User: How does this starting nanobody sit on its target, an arthropod PNT domain-containing protein?

Target: MPAQVPPLTPGTNKKMTEALKASFASWEKEQIKLNIVKDPREWNETAVEHWLSWAIREFSLEGVKLQQFCMRGKDICAMGKEAFLARAPPFMGDILWEHLEILQKGVEYTDCYPP

Starting nanobody: QVQLVESGGGLVQAGGSLRLSCAASGFTLPFSAMGWYRQAPGKEREFVAAIIISGGSTYYADSVKGRFTISRDNAKNTVYLQMNSLKPEDTAVYYCAVVLLWNIGKPDEALYWGQGTQVTVSS

A model of the two together, with the target as the first chain:
Amino acid sequence: MPAQVPPLTPGTNKKMTEALKASFASWEKEQIKLNIVKDPREWNETAVEHWLSWAIREFSLEGVKLQQFCMRGKDICAMGKEAFLARAPPFMGDILWEHLEILQKGVEYTDCYPP
Amino acid sequence: QVQLVESGGGLVQAGGSLRLSCAASGFTLPFSAMGWYRQAPGKEREFVAAIIISGGSTYYADSVKGRFTISRDNAKNTVYLQMNSLKPEDTAVYYCAVVLLWNIGKPDEALYWGQGTQVTVSS
Repeated sequence: MPAQVPPLTPGTNKKMTEALKASFASWEKEQIKLNIVKDPREWNETAVEHWLSWAIREFSLEGVKLQQFCMRGKDICAMGKEAFLARAPPFMGDILWEHLEILQKGVEYTDCYPP
Repeated sequence: QVQLVESGGGLVQAGGSLRLSCAASGFTLPFSAMGWYRQAPGKEREFVAAIIISGGSTYYADSVKGRFTISRDNAKNTVYLQMNSLKPEDTAVYYCAVVLLWNIGKPDEALYWGQGTQVTVSS
């Protein structure tokens, strides 16, 4: 079986789930505001820039340089994890890549971590 | 409830090796890492090594690069820290933790901590 939902206490589970859910909702609001399509493989360069600017603010990603990602969403999604991580500081690339993979799957966070 | 159980600490002579284990309750969290932190007497807890739970990327503090290796057994949800070429300055209590990626530099923000295992390196 794939990964299981972890057994969490009500207080701990709710706090952790709501923090992650708020971050995904923040991107969804940004997408609606800027009219950005859901599938990152269809993003133009401007949409990629908006996504990175949002992520830098949301997760305080110091040292991530927009100039390293002046490309279309399909190019970012296709470069591979190793090449992607090489363009960003430690841990910050992992945050971006994991979010990018979640968006590519089109799966809402709540489907992976039911309340 | 997530529980982290460390083992493998002990007394070893300088130049020696130890392998620490951290067994966790099985689950996967996005945006998280399992890592090792250490605290020497009179010092603040410091980052040692981390493995990203999704995808398995590894990262090390400069002071341990080339000497320590972190790895994970996904089937057992266990993280290992292989410590080679140990020095007296590696003496500390070593703690296993689960952290969100944006909190790795903020030990006080870890989601879960183990109780720690003592590592003592004699000269």

Reply: The structures and effects described here are computer predictions, and real binding may differ. Numbering runs sequentially along each chain.

In CDR1, F31 nestles among target L20, F24, I95, E98, H99 and I102, its backbone hydrogen-bonding to E98, while L29 and P30 rest on target Y113. CDR2 covers target P90, F91 and D94. From CDR3, L101 and W102 meet target I95, and L111 touches target M16.

User: What does the first step, F31Y, do?

Reply: Computed binding goes down. The variant has no reliable placement on the target. Tyrosine adds only a hydroxyl, which probably fits poorly in the largely hydrophobic pocket around the ring.

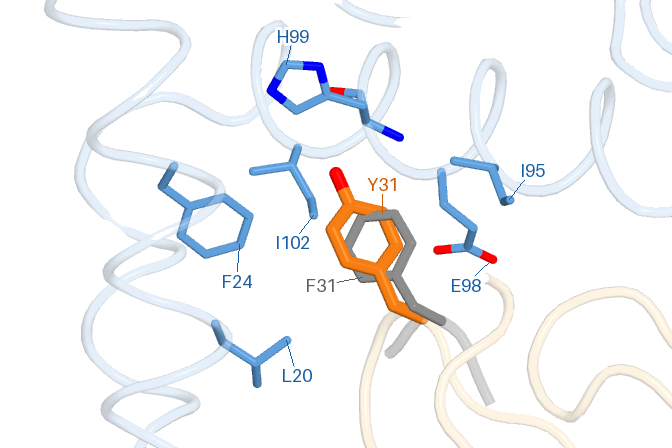
F31Y near target L20, F24 and I95, with the old side chain gray, the new one orange and target residues blue. Each close-up shows one of several predicted models, with close polar atoms joined by dashes; the discussion ignores those that don't recur across predictions.

User: And Y59R, in CDR2?

Reply: Computed binding holds about level, so the starting design stays. Tyrosine touches target P90, F91 and D94 and hydrogen-bonds to D94; arginine keeps only F91. The nanobody shifts and its L101 also reaches F91, perhaps compensating.

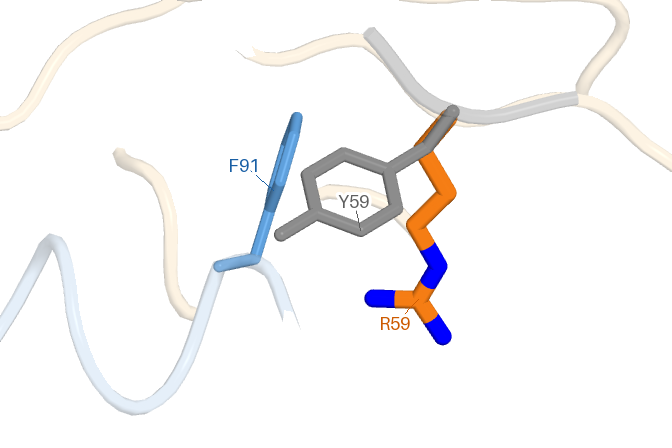
Y59R beside target F91, with the old binder overlaid on the new pose.

User: What about L29S?

Reply: It takes computed binding down. Leucine lies against target Y113, and with serine the binding mode is uncertain. A small polar side chain presumably cannot replace that packing.

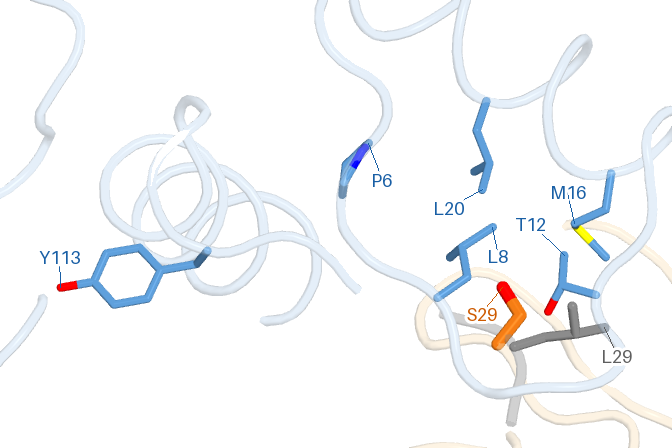
L29S with target M16, L20 and Y113.

User: How does F27L/F31N/Y59F/Y112V fare?

Reply: Computed binding goes down sharply, with no dependable pose. Binder F27 and Y112 have little target contact to lose, but the substitutions also remove F31's pocket-filling ring and Y59's hydroxyl. F31N is a plausible culprit, though it is not isolated.

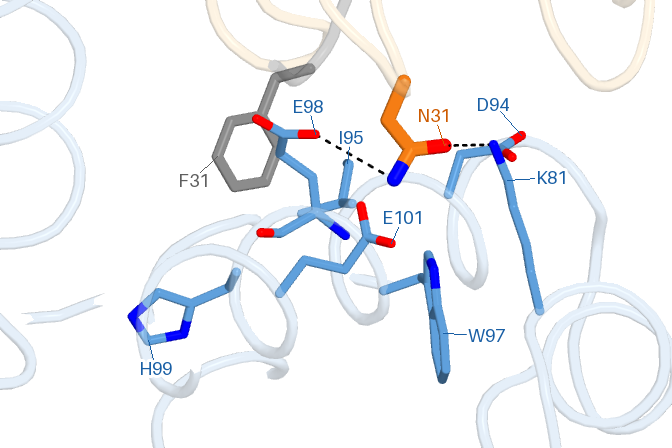
F31N with target I95, E98 and H99.

User: What happens with L101W in CDR3?

Reply: Down goes computed binding, and the placement becomes unclear. Leucine fits against target D94 and I95, where tryptophan may be too bulky.

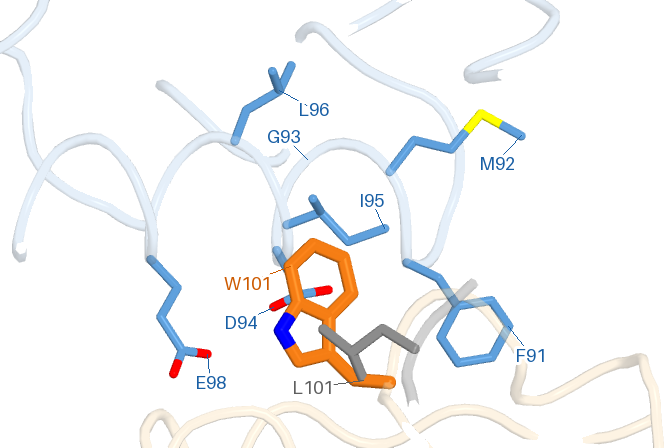
L101W near target F91, D94 and I95, with the variant overlaid on the earlier pose.

User: And S57D?

Reply: Computed binding goes down, leaving no convincing pose. Serine hydrogen-bonds to target D94, and aspartate would likely set one negative charge against another.

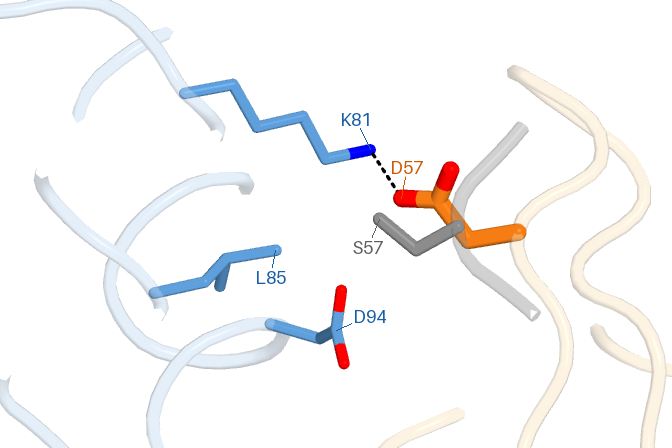
S57D with target K81, L85 and D94.

User: What does F31Q do?

Reply: Computed binding goes down a long way. No well-defined complex emerges, probably because polar glutamine cannot match the ring's packing against target L20, F24 and I95.

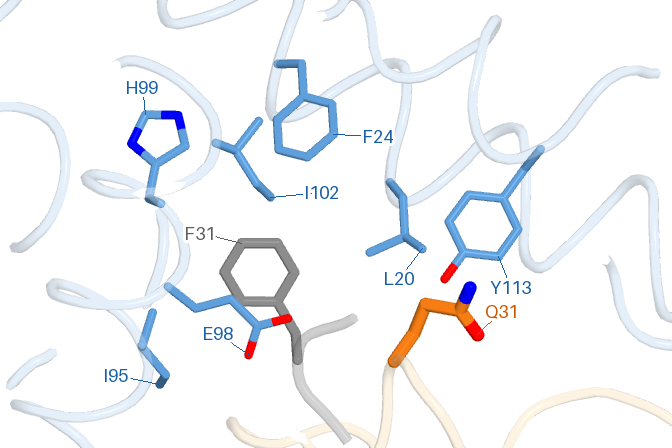
F31Q near target F24, I95 and E98, with the variant overlaid on the earlier pose.

User: How about F27L/L29H/Y59N/L101E?

Reply: Together they send computed binding steeply down, and the pose is unresolved. Binder L29, Y59 and L101 all lose the side chains they pack with, and E101 could repel target D94. Their separate shares are unknown.

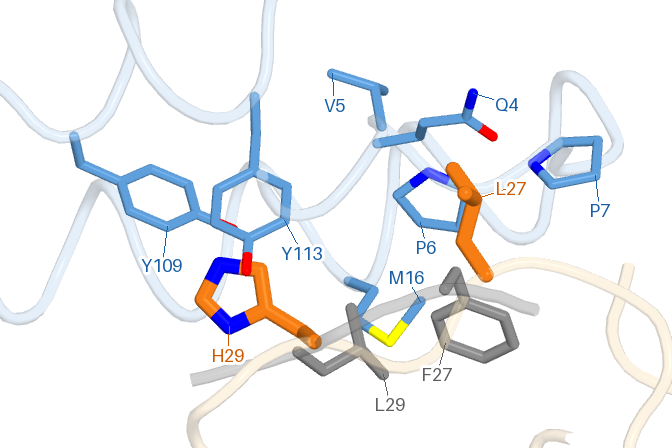
L29H and F27L near target M16, Y109 and Y113, with the variant overlaid on the earlier pose.

User: And L101K alone?

Reply: Computed binding goes far down, again without a trustworthy pose. Lysine could in principle pair with target D94, but leucine's compact hydrophobic fit against I95 seems to matter more.

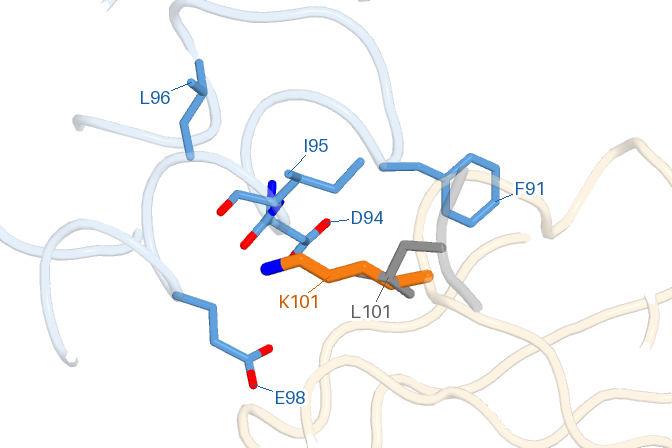
L101K near target D94, I95 and E98, with the variant overlaid on the earlier pose.

User: What comes of W102S?

Reply: With serine, computed binding goes down and the placement is doubtful. Tryptophan spans target L20, F59 and I95, a hydrophobic patch that serine is probably too small to cover.

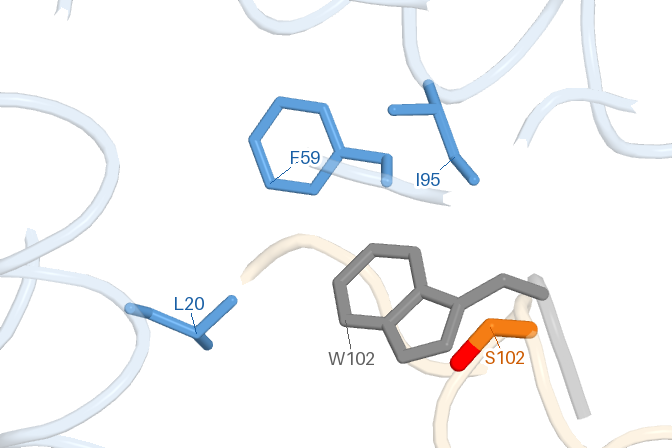
W102S with target L20, F59 and I95.

User: What about F31R?

Reply: Computed binding goes down heavily, with no settled pose. Although target E98 is nearby, arginine would bring a charge into the ring's hydrophobic pocket, likely at a high cost.

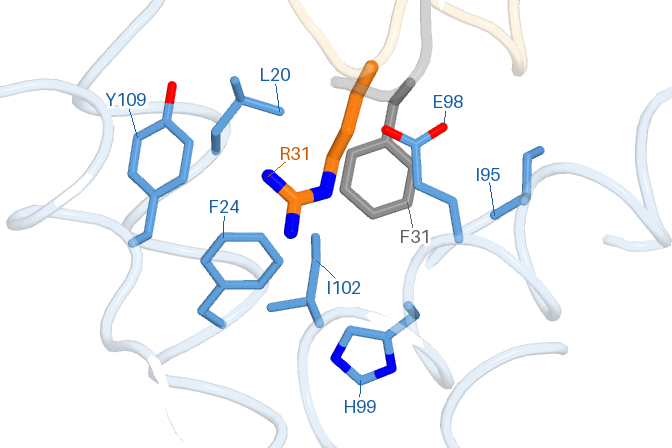
F31R near target F24, I95 and E98, with the variant overlaid on the earlier pose.

User: How does L100F in CDR3 fare?

Reply: Computed binding goes up, making this the best design so far. Leucine has no consistent target contact, whereas phenylalanine reaches target M16 and L20. The larger ring appears to extend the hydrophobic interface along that helix.

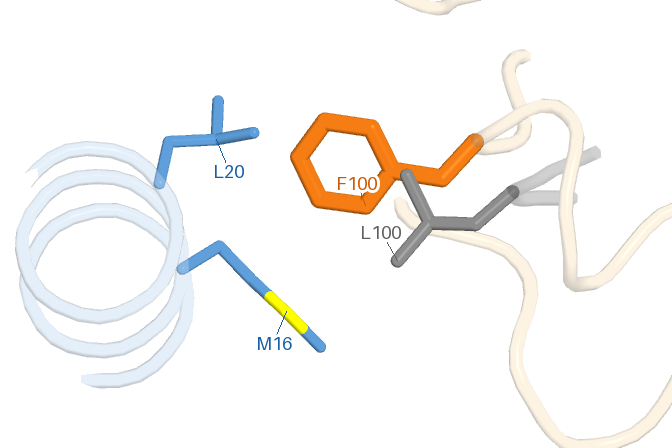
L100F with target M16 and L20.

User: On that design, what does I52L/S54V/G55A/Y112F do?

Reply: Computed binding goes down markedly, and no clear pose remains. Beforehand, I52 touches target F91 and D94, S54's backbone hydrogen-bonds to target K81, and G55 grazes K81. Y112 lies on target L8 and hydrogen-bonds to target N13. Reshaping CDR2 or losing the tyrosine hydroxyl might contribute, but this step cannot separate them.

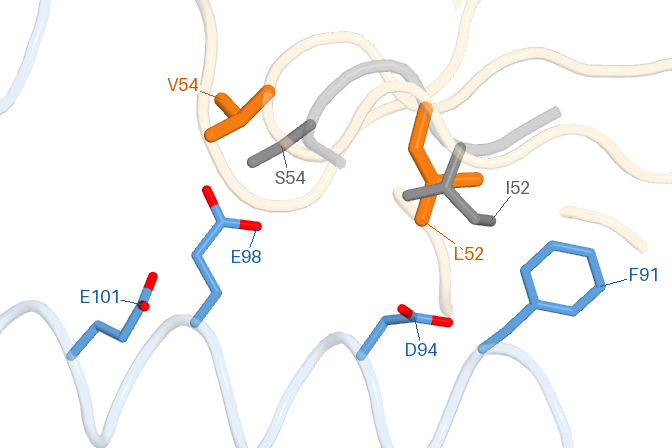
I52L and S54V with target F91, D94 and E98.

User: And F31L, also on the L100F design?

Reply: Computed binding goes down by a wide margin. The ring's contacts with target F24, I95, E98, H99 and I102 give way to an uncertain placement. Leucine is hydrophobic too, so phenylalanine's size and flat shape seem to count.

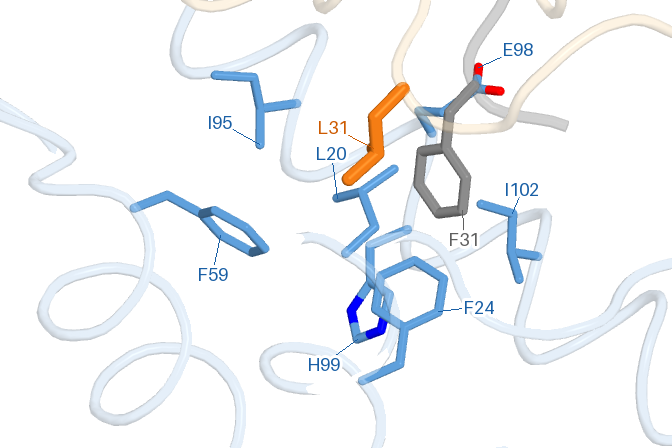
F31L with target F24, I95 and I102.

User: What about I52V/S57N/Y59K/Y112D?

Reply: This set moves computed binding up and becomes the best design so far, retaining L100F. V52 keeps the contacts with target F91 and D94. N57 preserves the hydrogen bond to D94 and adds packing on both residues. K59 keeps only F91, while D112 loses the bond to target N13 and merely brushes target L8, T9 and T12.

The nanobody shifts, bringing its A33 and L101 onto F91 and letting S54 hydrogen-bond to target E98. Closer enclosure of F91 may explain the gain, but no single substitution can take the credit.

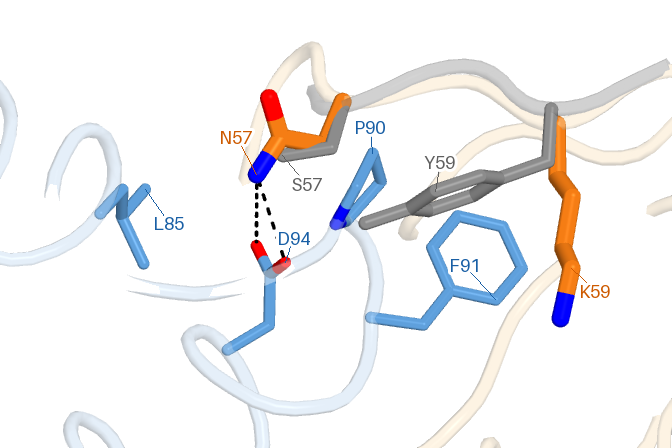
S57N and Y59K near target P90, F91 and D94, with the old binder overlaid on the new pose.

User: From there, what does L29Y do?

Reply: Computed binding goes up, and the substitution is kept. Leucine, by now resting on target M16, gives way to a tyrosine that hydrogen-bonds to target N13. The pose shifts, and binder F27 settles onto target C112, Y113 and P114. Both the long polar reach and that new packing may help.

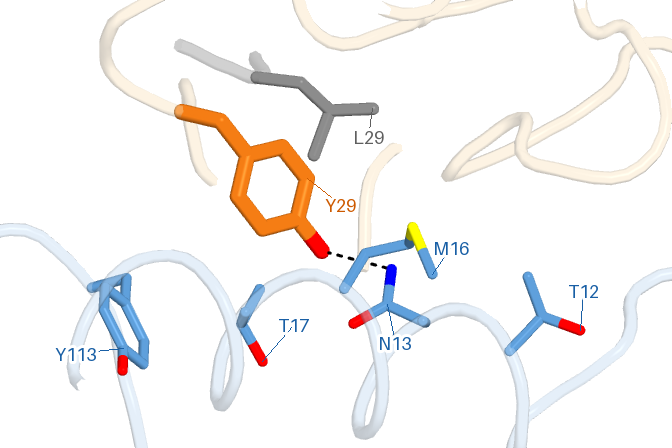
L29Y with target N13, M16 and Y113.

User: Which design is best overall, and what does this target want?

Reply: The best carries L29Y/I52V/S57N/Y59K/L100F/Y112D. Its predicted binding is far better than the starting design's, though the modelled interface is only moderately confident.

Final nanobody: QVQLVESGGGLVQAGGSLRLSCAASGFTYPFSAMGWYRQAPGKEREFVAAIVISGGNTKYADSVKGRFTISRDNAKNTVYLQMNSLKPEDTAVYYCAVVFLWNIGKPDEALDWGQGTQVTVSS

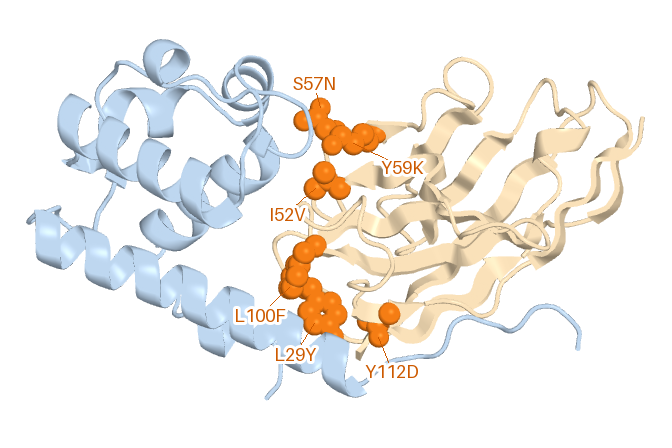
The whole final complex, with the target pale blue, the binder pale orange and side chains that differ from the start as orange spheres.

The predictions favor a hydrophobic core on the target's helices: binder F31 in the pocket by F24, I95 and I102, F100 on M16 and L20, L101 on F91 and I95, and W102 across L20, F59 and I95.

Around that core, they favor a neutral hydrogen-bonding side chain at binder position 57 facing target D94, and tyrosine at 29 reaching target N13. Position 59 is more forgiving, accepting arginine, or lysine alongside other substitutions.

They argue against replacing F31, even with tyrosine or leucine, against serine at 29 or 102, against bulk or charge at 101, and against an acidic side chain at 57 next to target D94.